User: An arginine stands on a strand of this target, the Tol-pal system-associated acyl-CoA thioesterase from Rhodobacterales, just past a loop carrying a leucine and a valine. How does a helical minibinder of 94 residues meet that surface?

Target: MKKSNFQCRVYYEDTDLAGIVYYANYLKFIERARSEWVRSIGLDQNVLRKDHGLVFAVRKIEADYLKSAKFDDLLTITTELKNKTLVRLKFCQHIYRGNELIFKAILEIVPLAVSGHLMKLPKTIYDKFT

Starting binder: GDEPFDEDNAEYHLMIMQHYFDGLAGRLGPVTREEFEAAYRRARRMLPPESHELLDRFYRAIVSGRATSREVDRFSDELQARVAATAAAERAAQ

Advisor: That arginine, the target's Arg88, meets binder helices 1 and 4, as does Arg59 on another strand. Helix 1 also covers the target's loop residues Leu86, Val87, Leu118 and Lys120. Every structure and every conclusion about binding here comes from computation, not measurement. Each variant is compared with the working design, the best so far. Edited residues are the binder's, and the partners they touch are the target's.

User: Glu11 in helix 1 touches Thr85 and Val87, hydrogen-bonds to Thr85 and pairs with Arg88. Gln80 in helix 4 hydrogen-bonds to Arg88. What about aspartate in place of Glu11 and lysine in place of Gln80?

Advisor: The pair is predicted to be deleterious, and no reliable binding arrangement emerges. A shorter acid may fall short of its partners, and lysine may repel Arg88, but the effects cannot be separated.

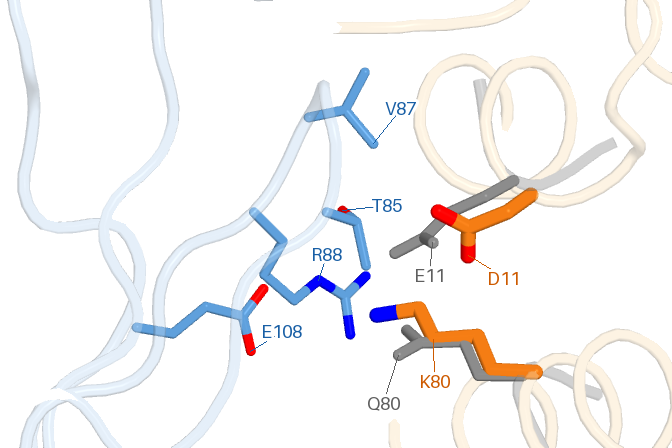
Aspartate 11 and lysine 80 are overlaid on the earlier pose near Thr85, Val87 and Arg88, with old side chains gray, new ones orange and target residues blue. Each close-up shows one of several predicted models, with close polar atoms joined by dashes; some don't hold up in repeat predictions, and the text doesn't count them.

User: Ser76 in helix 4 has no lasting target contact. What about tyrosine in place of Ser76?

Advisor: This is predicted to be beneficial and enters the working design. The ring lies against Arg88, probably supplying a broad surface that serine cannot. The binder's Met15 also takes over from Ile16 against the target's Leu118.

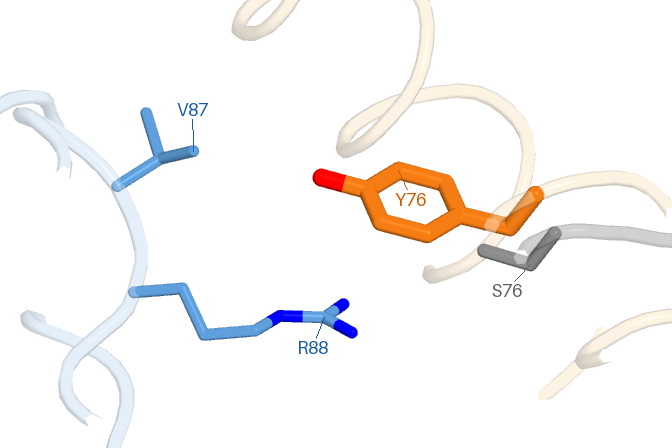
Tyrosine in place of Ser76 is shown with Val87 and Arg88.

User: Gln18 in helix 1 rests on Arg59 and now hydrogen-bonds to Arg88, while Gly29 in a loop grazes Gly116. What about leucine in place of Gln18 and alanine in place of Gly29?

Advisor: Together they are predicted to be beneficial, and both stay. Leucine keeps only the Arg59 contact, while the binder's Asp77 gains a salt bridge to Arg88. Alanine nestles against Gly116 and His117, with a hydrogen bond between its backbone and that of Gly116. This may anchor the loop, though either edit could be responsible.

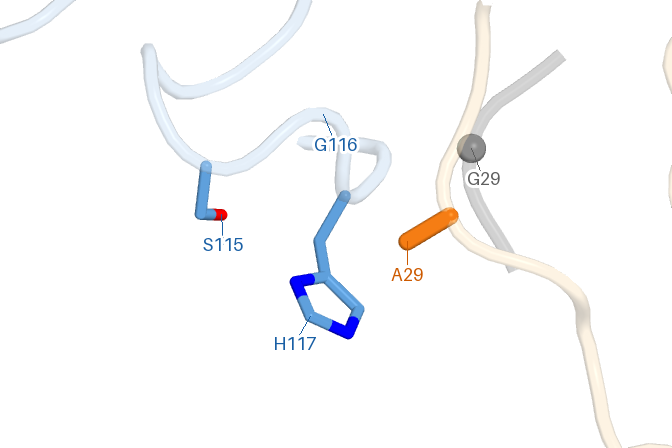
Alanine in place of Gly29 is shown with Ser115, Gly116 and His117.

User: Ile16 in helix 1 now only brushes Leu118. What about threonine in place of Ile16?

Advisor: It is predicted to be neutral and is not adopted. Threonine is just as peripheral, which may explain the indifference, although the binder's Glu11 loses its hydrogen bond to Thr85.

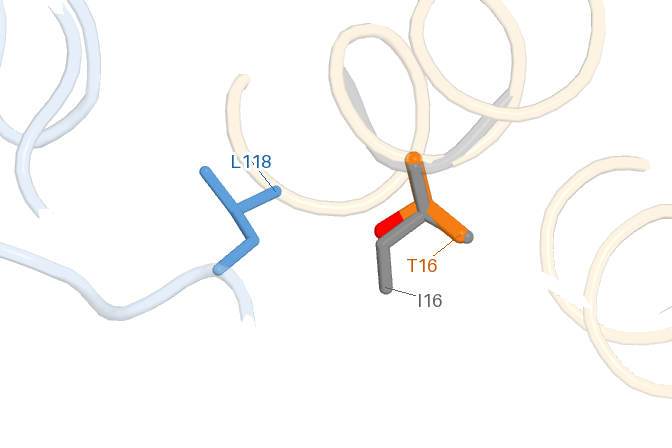
Threonine in place of Ile16 is shown with Leu118.

User: Met15 in helix 1 lies across Val87, Arg88 and Leu118. What about asparagine in place of Met15?

Advisor: That is predicted to be deleterious, so methionine stays. Asparagine keeps Val87 and hydrogen-bonds to Arg88, but Leu118 slips out of reach and the binder's Asp77 loses its salt bridge. A short polar group seems a poor cover for this greasy patch.

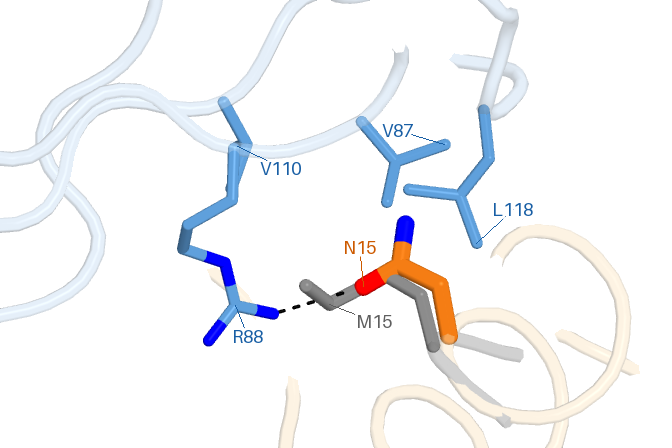
Asparagine in place of Met15 is shown with Val87, Arg88, Val110 and Leu118.

User: His19 in helix 1 sits against Val110 and Leu118. What about phenylalanine in place of His19?

Advisor: Phenylalanine is predicted to be beneficial and is carried forward. It keeps both partners and adds Leu112, while the binder's Ile16 returns to Leu118. A nonpolar ring likely suits these hydrocarbon side chains better than polar histidine.

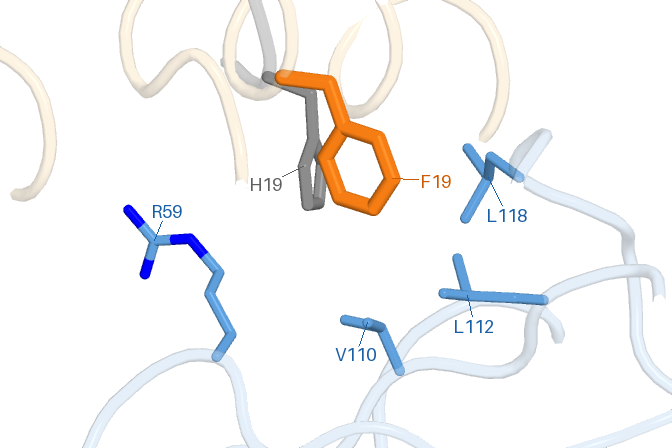
Phenylalanine in place of His19 is shown with Val110, Leu112 and Leu118.

User: Glu11 touches Thr85 and Val87, Leu18 touches Arg59, and Phe19 covers that nonpolar patch. What about aspartate in place of Glu11, arginine in place of Leu18 and glutamate in place of Phe19?

Advisor: The combination is predicted to be strongly deleterious, with no trustworthy placement of the binder. Burying an acid among nonpolar residues and setting arginine beside Arg59 are both plausible costs, but no edit is isolated.

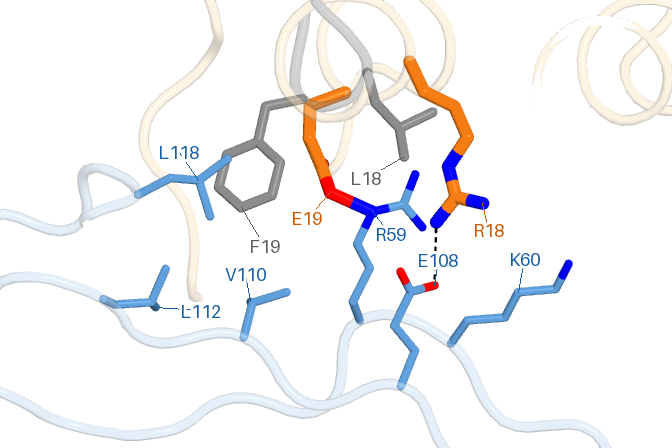
Glutamate 19 and arginine 18 are shown with Arg59, Glu108, Val110, Leu112 and Leu118.

User: Asp77 in helix 4 pairs with Arg88 but lies close to the like-charged Glu108. What about tyrosine in place of Asp77?

Advisor: It is predicted to be strongly deleterious, and aspartate remains. Tyrosine hydrogen-bonds to Arg59 and Glu108, and the binder's Gln80 bonds to Arg88. These apparently cannot make up for the lost salt bridge or the added bulk.

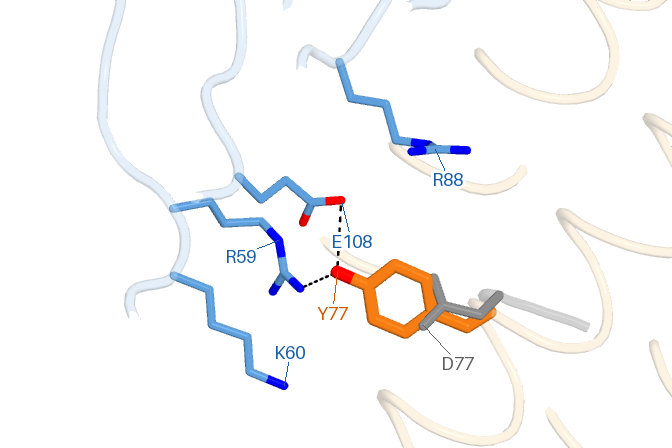
Tyrosine in place of Asp77 is shown with Arg59, Arg88 and Glu108.

User: Asp8 in helix 1 leans on Leu86. What about leucine in place of Asp8?

Advisor: Leucine is predicted to be deleterious and is dropped. It touches the same Leu86, so the contacts do not explain the result.

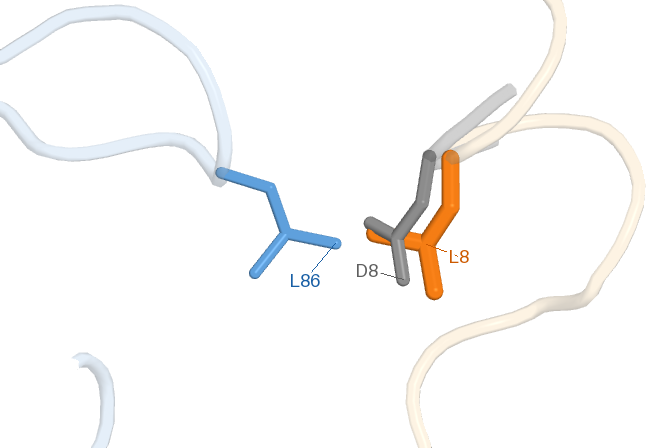
Leucine in place of Asp8 is shown with Leu86.

User: Met15 now spans Val87, Arg88, Val110 and Leu118, and Phe19 covers Val110, Leu112 and Leu118. What about arginine in place of Met15 and leucine in place of Phe19?

Advisor: This variant is predicted to be strongly deleterious. Arginine keeps methionine's partners and pairs with Glu108, but brings positive charge near Arg59 and Arg88. Leucine reaches only Leu118, and the binder's Tyr76 leaves Arg88. Repulsion and thinner packing may both contribute.

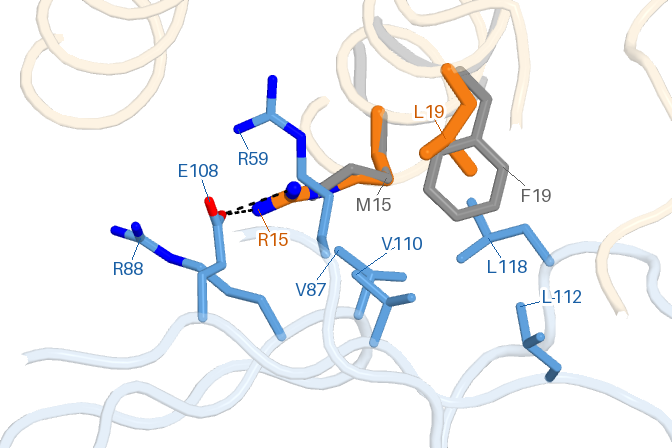
Arginine 15 and leucine 19 are shown with Arg59, Arg88, Glu108, Val110 and Leu118.

User: Glu11 still hydrogen-bonds to Thr85 and touches it and Val87. What about histidine in place of Glu11?

Advisor: The edit is predicted to be beneficial and joins the working design. Histidine simply rests on Thr85. Elsewhere, binder residues Leu24 and Leu28 meet Arg59 and Leu112 respectively, and Gln80 hydrogen-bonds to Asn83. The gain may come from this wider settling of the binder.

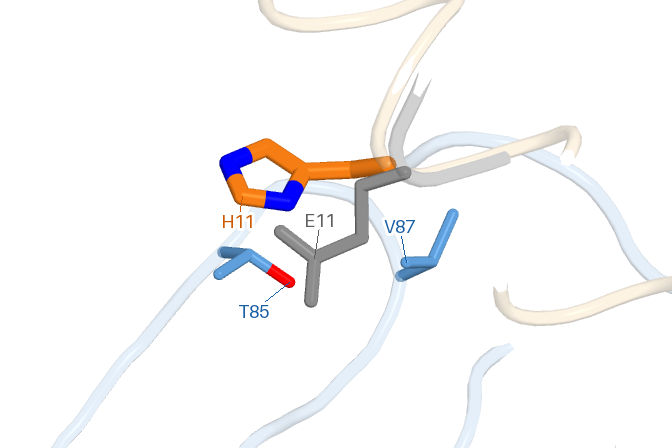
Histidine in place of Glu11 is shown with Thr85 and Val87.

User: Ile16 now sits properly against Leu118. What does threonine in place of Ile16 do in this setting?

Advisor: Again it is predicted to be neutral, and isoleucine stays. Threonine only skims Leu118, suggesting that this contact contributes little.

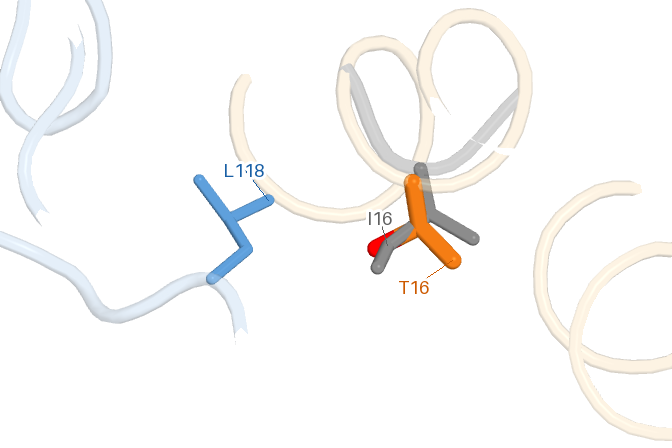
Threonine in place of Ile16 is drawn beside Leu118.

User: Asp73 in helix 4 forms salt bridges with Arg59 and Lys60. Gln80 touches Thr85 and hydrogen-bonds to Asn83 and Arg88. What about asparagine in place of Asp73 and methionine in place of Gln80?

Advisor: These are jointly predicted to be deleterious. Asparagine manages only a hydrogen bond to Arg59, methionine hardly reaches Thr85 or Arg88, and the binder's Tyr76 comes off Arg88. Either loss of polar pairing could matter.

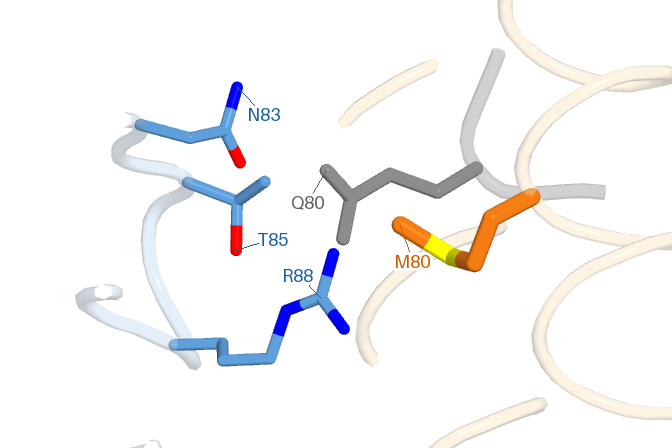
Methionine in place of Gln80 is shown with Asn83, Thr85 and Arg88.

User: Ile16 touches Leu118, Leu28 in the loop touches Leu112, and Gln80 has those same partners. What about threonine in place of Ile16, glycine in place of Leu28 and glutamate in place of Gln80?

Advisor: The set is predicted to be beneficial, and all three are kept. Glutamate preserves the Asn83 and Thr85 contacts and forms a salt bridge with Arg88. Threonine and glycine make only faint contact, but the binder's Leu24 spreads onto Val110 and Leu112. Since threonine alone changes little, the new charge pair or the rearranged loop is the likelier source.

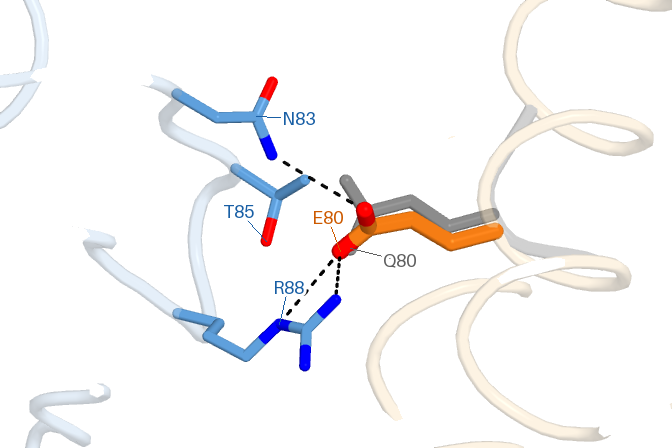
Glutamate in place of Gln80 is shown with Asn83, Thr85 and Arg88.

User: Tyr76 lies against Arg88. What about leucine in place of Tyr76?

Advisor: Leucine is predicted to be strongly deleterious, so tyrosine stays. Leucine still touches Arg88, and the binder's Asp77 gains a salt bridge to Lys90, but its Glu80 loses Asn83 and Thr85. A flat aromatic ring may suit arginine and position helix 4 in a way that a branched chain cannot.

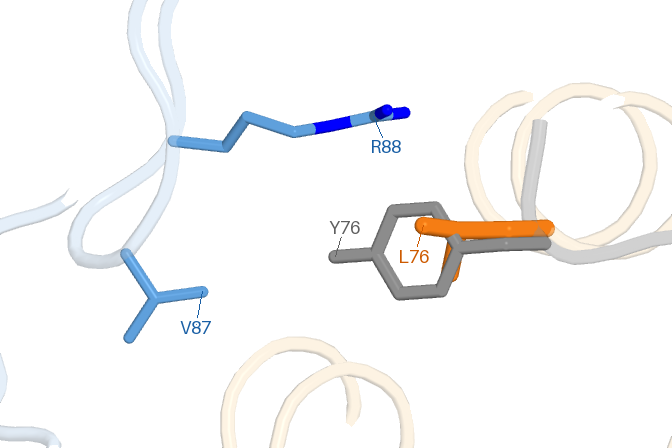
Leucine in place of Tyr76 is shown with Val87 and Arg88.

User: Tyr76, Asp77 and Glu80 all engage Arg88, and Glu80 also meets Asn83 and Thr85. What about asparagine in place of Tyr76, glutamate in place of Asp77 and proline in place of Glu80?

Advisor: Collectively they are predicted to be strongly deleterious. Asparagine makes a backbone hydrogen bond with Arg88 and also bonds to Glu108, glutamate pairs with Lys90, and proline scarcely meets Arg88. That arginine loses its ring and its salt bridges at once, and proline may distort the helix.

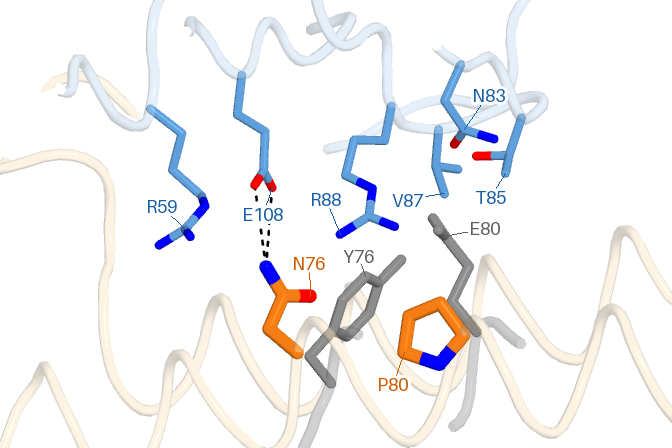
Asparagine 76 and proline 80 are shown with Asn83, Thr85, Arg88 and Glu108.

User: Asp22 in helix 1 pairs with Arg59, Arg27 in the loop grazes Phe56, Ala57, Leu112 and Gly116, and Glu80 holds Asn83, Thr85 and Arg88. What about tyrosine in place of Asp22, alanine in place of Arg27 and leucine in place of Glu80?

Advisor: This is predicted to be strongly deleterious, and the binder finds no dependable position. Removing an acid from each of the target's central arginines is a plausible cause, though the individual shares are unknown.

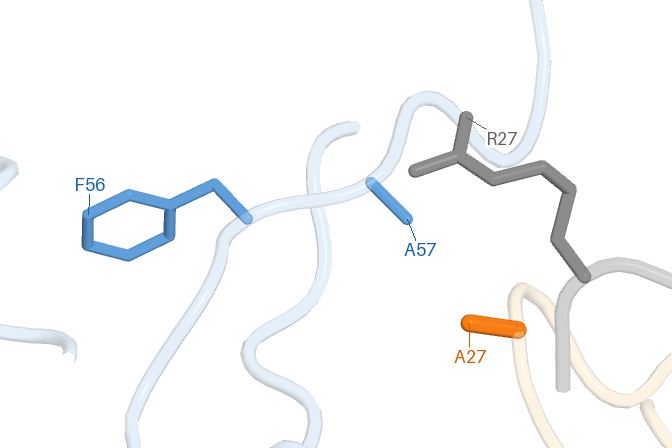
Alanine in place of Arg27 is shown with Phe56 and Ala57.

User: Asp8 still leans on Leu86. What about phenylalanine in place of Asp8?

Advisor: Like leucine, it is predicted to be deleterious, although the ring touches Lys123 and Tyr126 as well as Leu86. The contacts give no reason. Perhaps aspartate helps the binder itself, since acids often stabilize the start of a helix.

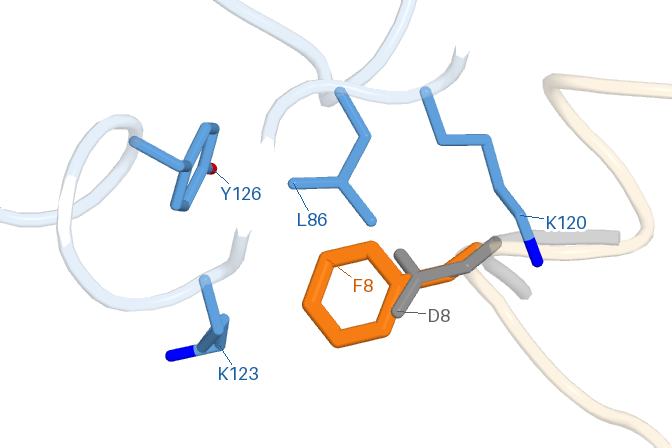
Phenylalanine in place of Asp8 is shown with Leu86, Lys123 and Tyr126.

User: Asn9 in helix 1 hydrogen-bonds to Lys120. What about tryptophan in place of Asn9?

Advisor: Tryptophan is predicted to be neutral and is not retained. It lies against Lys120, while the binder's Leu24 loses Arg59, Val110 and Leu112. The new packing may offset the losses.

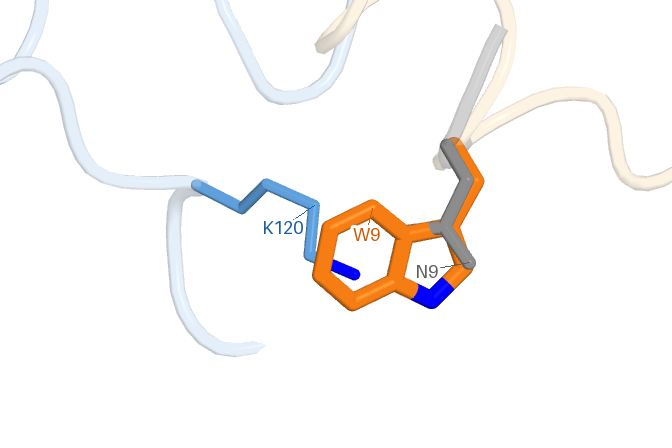
Tryptophan in place of Asn9 is shown with Lys120.

User: Which design comes out best overall?

Advisor: It is the working design carrying His11, Thr16, Leu18, Phe19, Gly28, Ala29, Tyr76 and Glu80. It is predicted to be far better than the start, with a confidently modelled interface.

Final binder: GDEPFDEDNAHYHLMTMLFYFDGLAGRGAPVTREEFEAAYRRARRMLPPESHELLDRFYRAIVSGRATSREVDRFYDELEARVAATAAAERAAQ

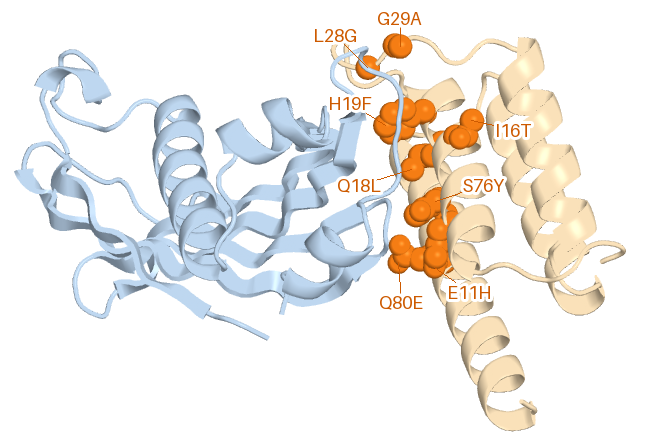
The final complex shows the target in pale blue, the binder in pale orange and the side chains that differ from the start as orange spheres.

User: What does this target want from a binder?

Advisor: The predictions favor an aromatic ring and acids around the target's Arg88, supplied by Tyr76, Asp77 and Glu80. They also favor keeping the binder's Asp22 and Asp73 opposite Arg59 and Lys60, although those acids are only replaced alongside other edits.

The target's patch of Val87, Val110, Leu112 and Leu118 suits substantial nonpolar side chains: a long one at binder position 15 and an aromatic one at 19, with Tyr12 and Leu24 alongside. At the edges, the favored design has His11 on the target's Thr85 and Ala29 against its Gly116 loop. Binder positions 9 and 16 appear more tolerant.

The predictions argue against greasy replacements for Asp8, polar or charged groups at 15 and 19, losing the ring at 76 or the acid at 77, and adding positive charge near the target's arginines.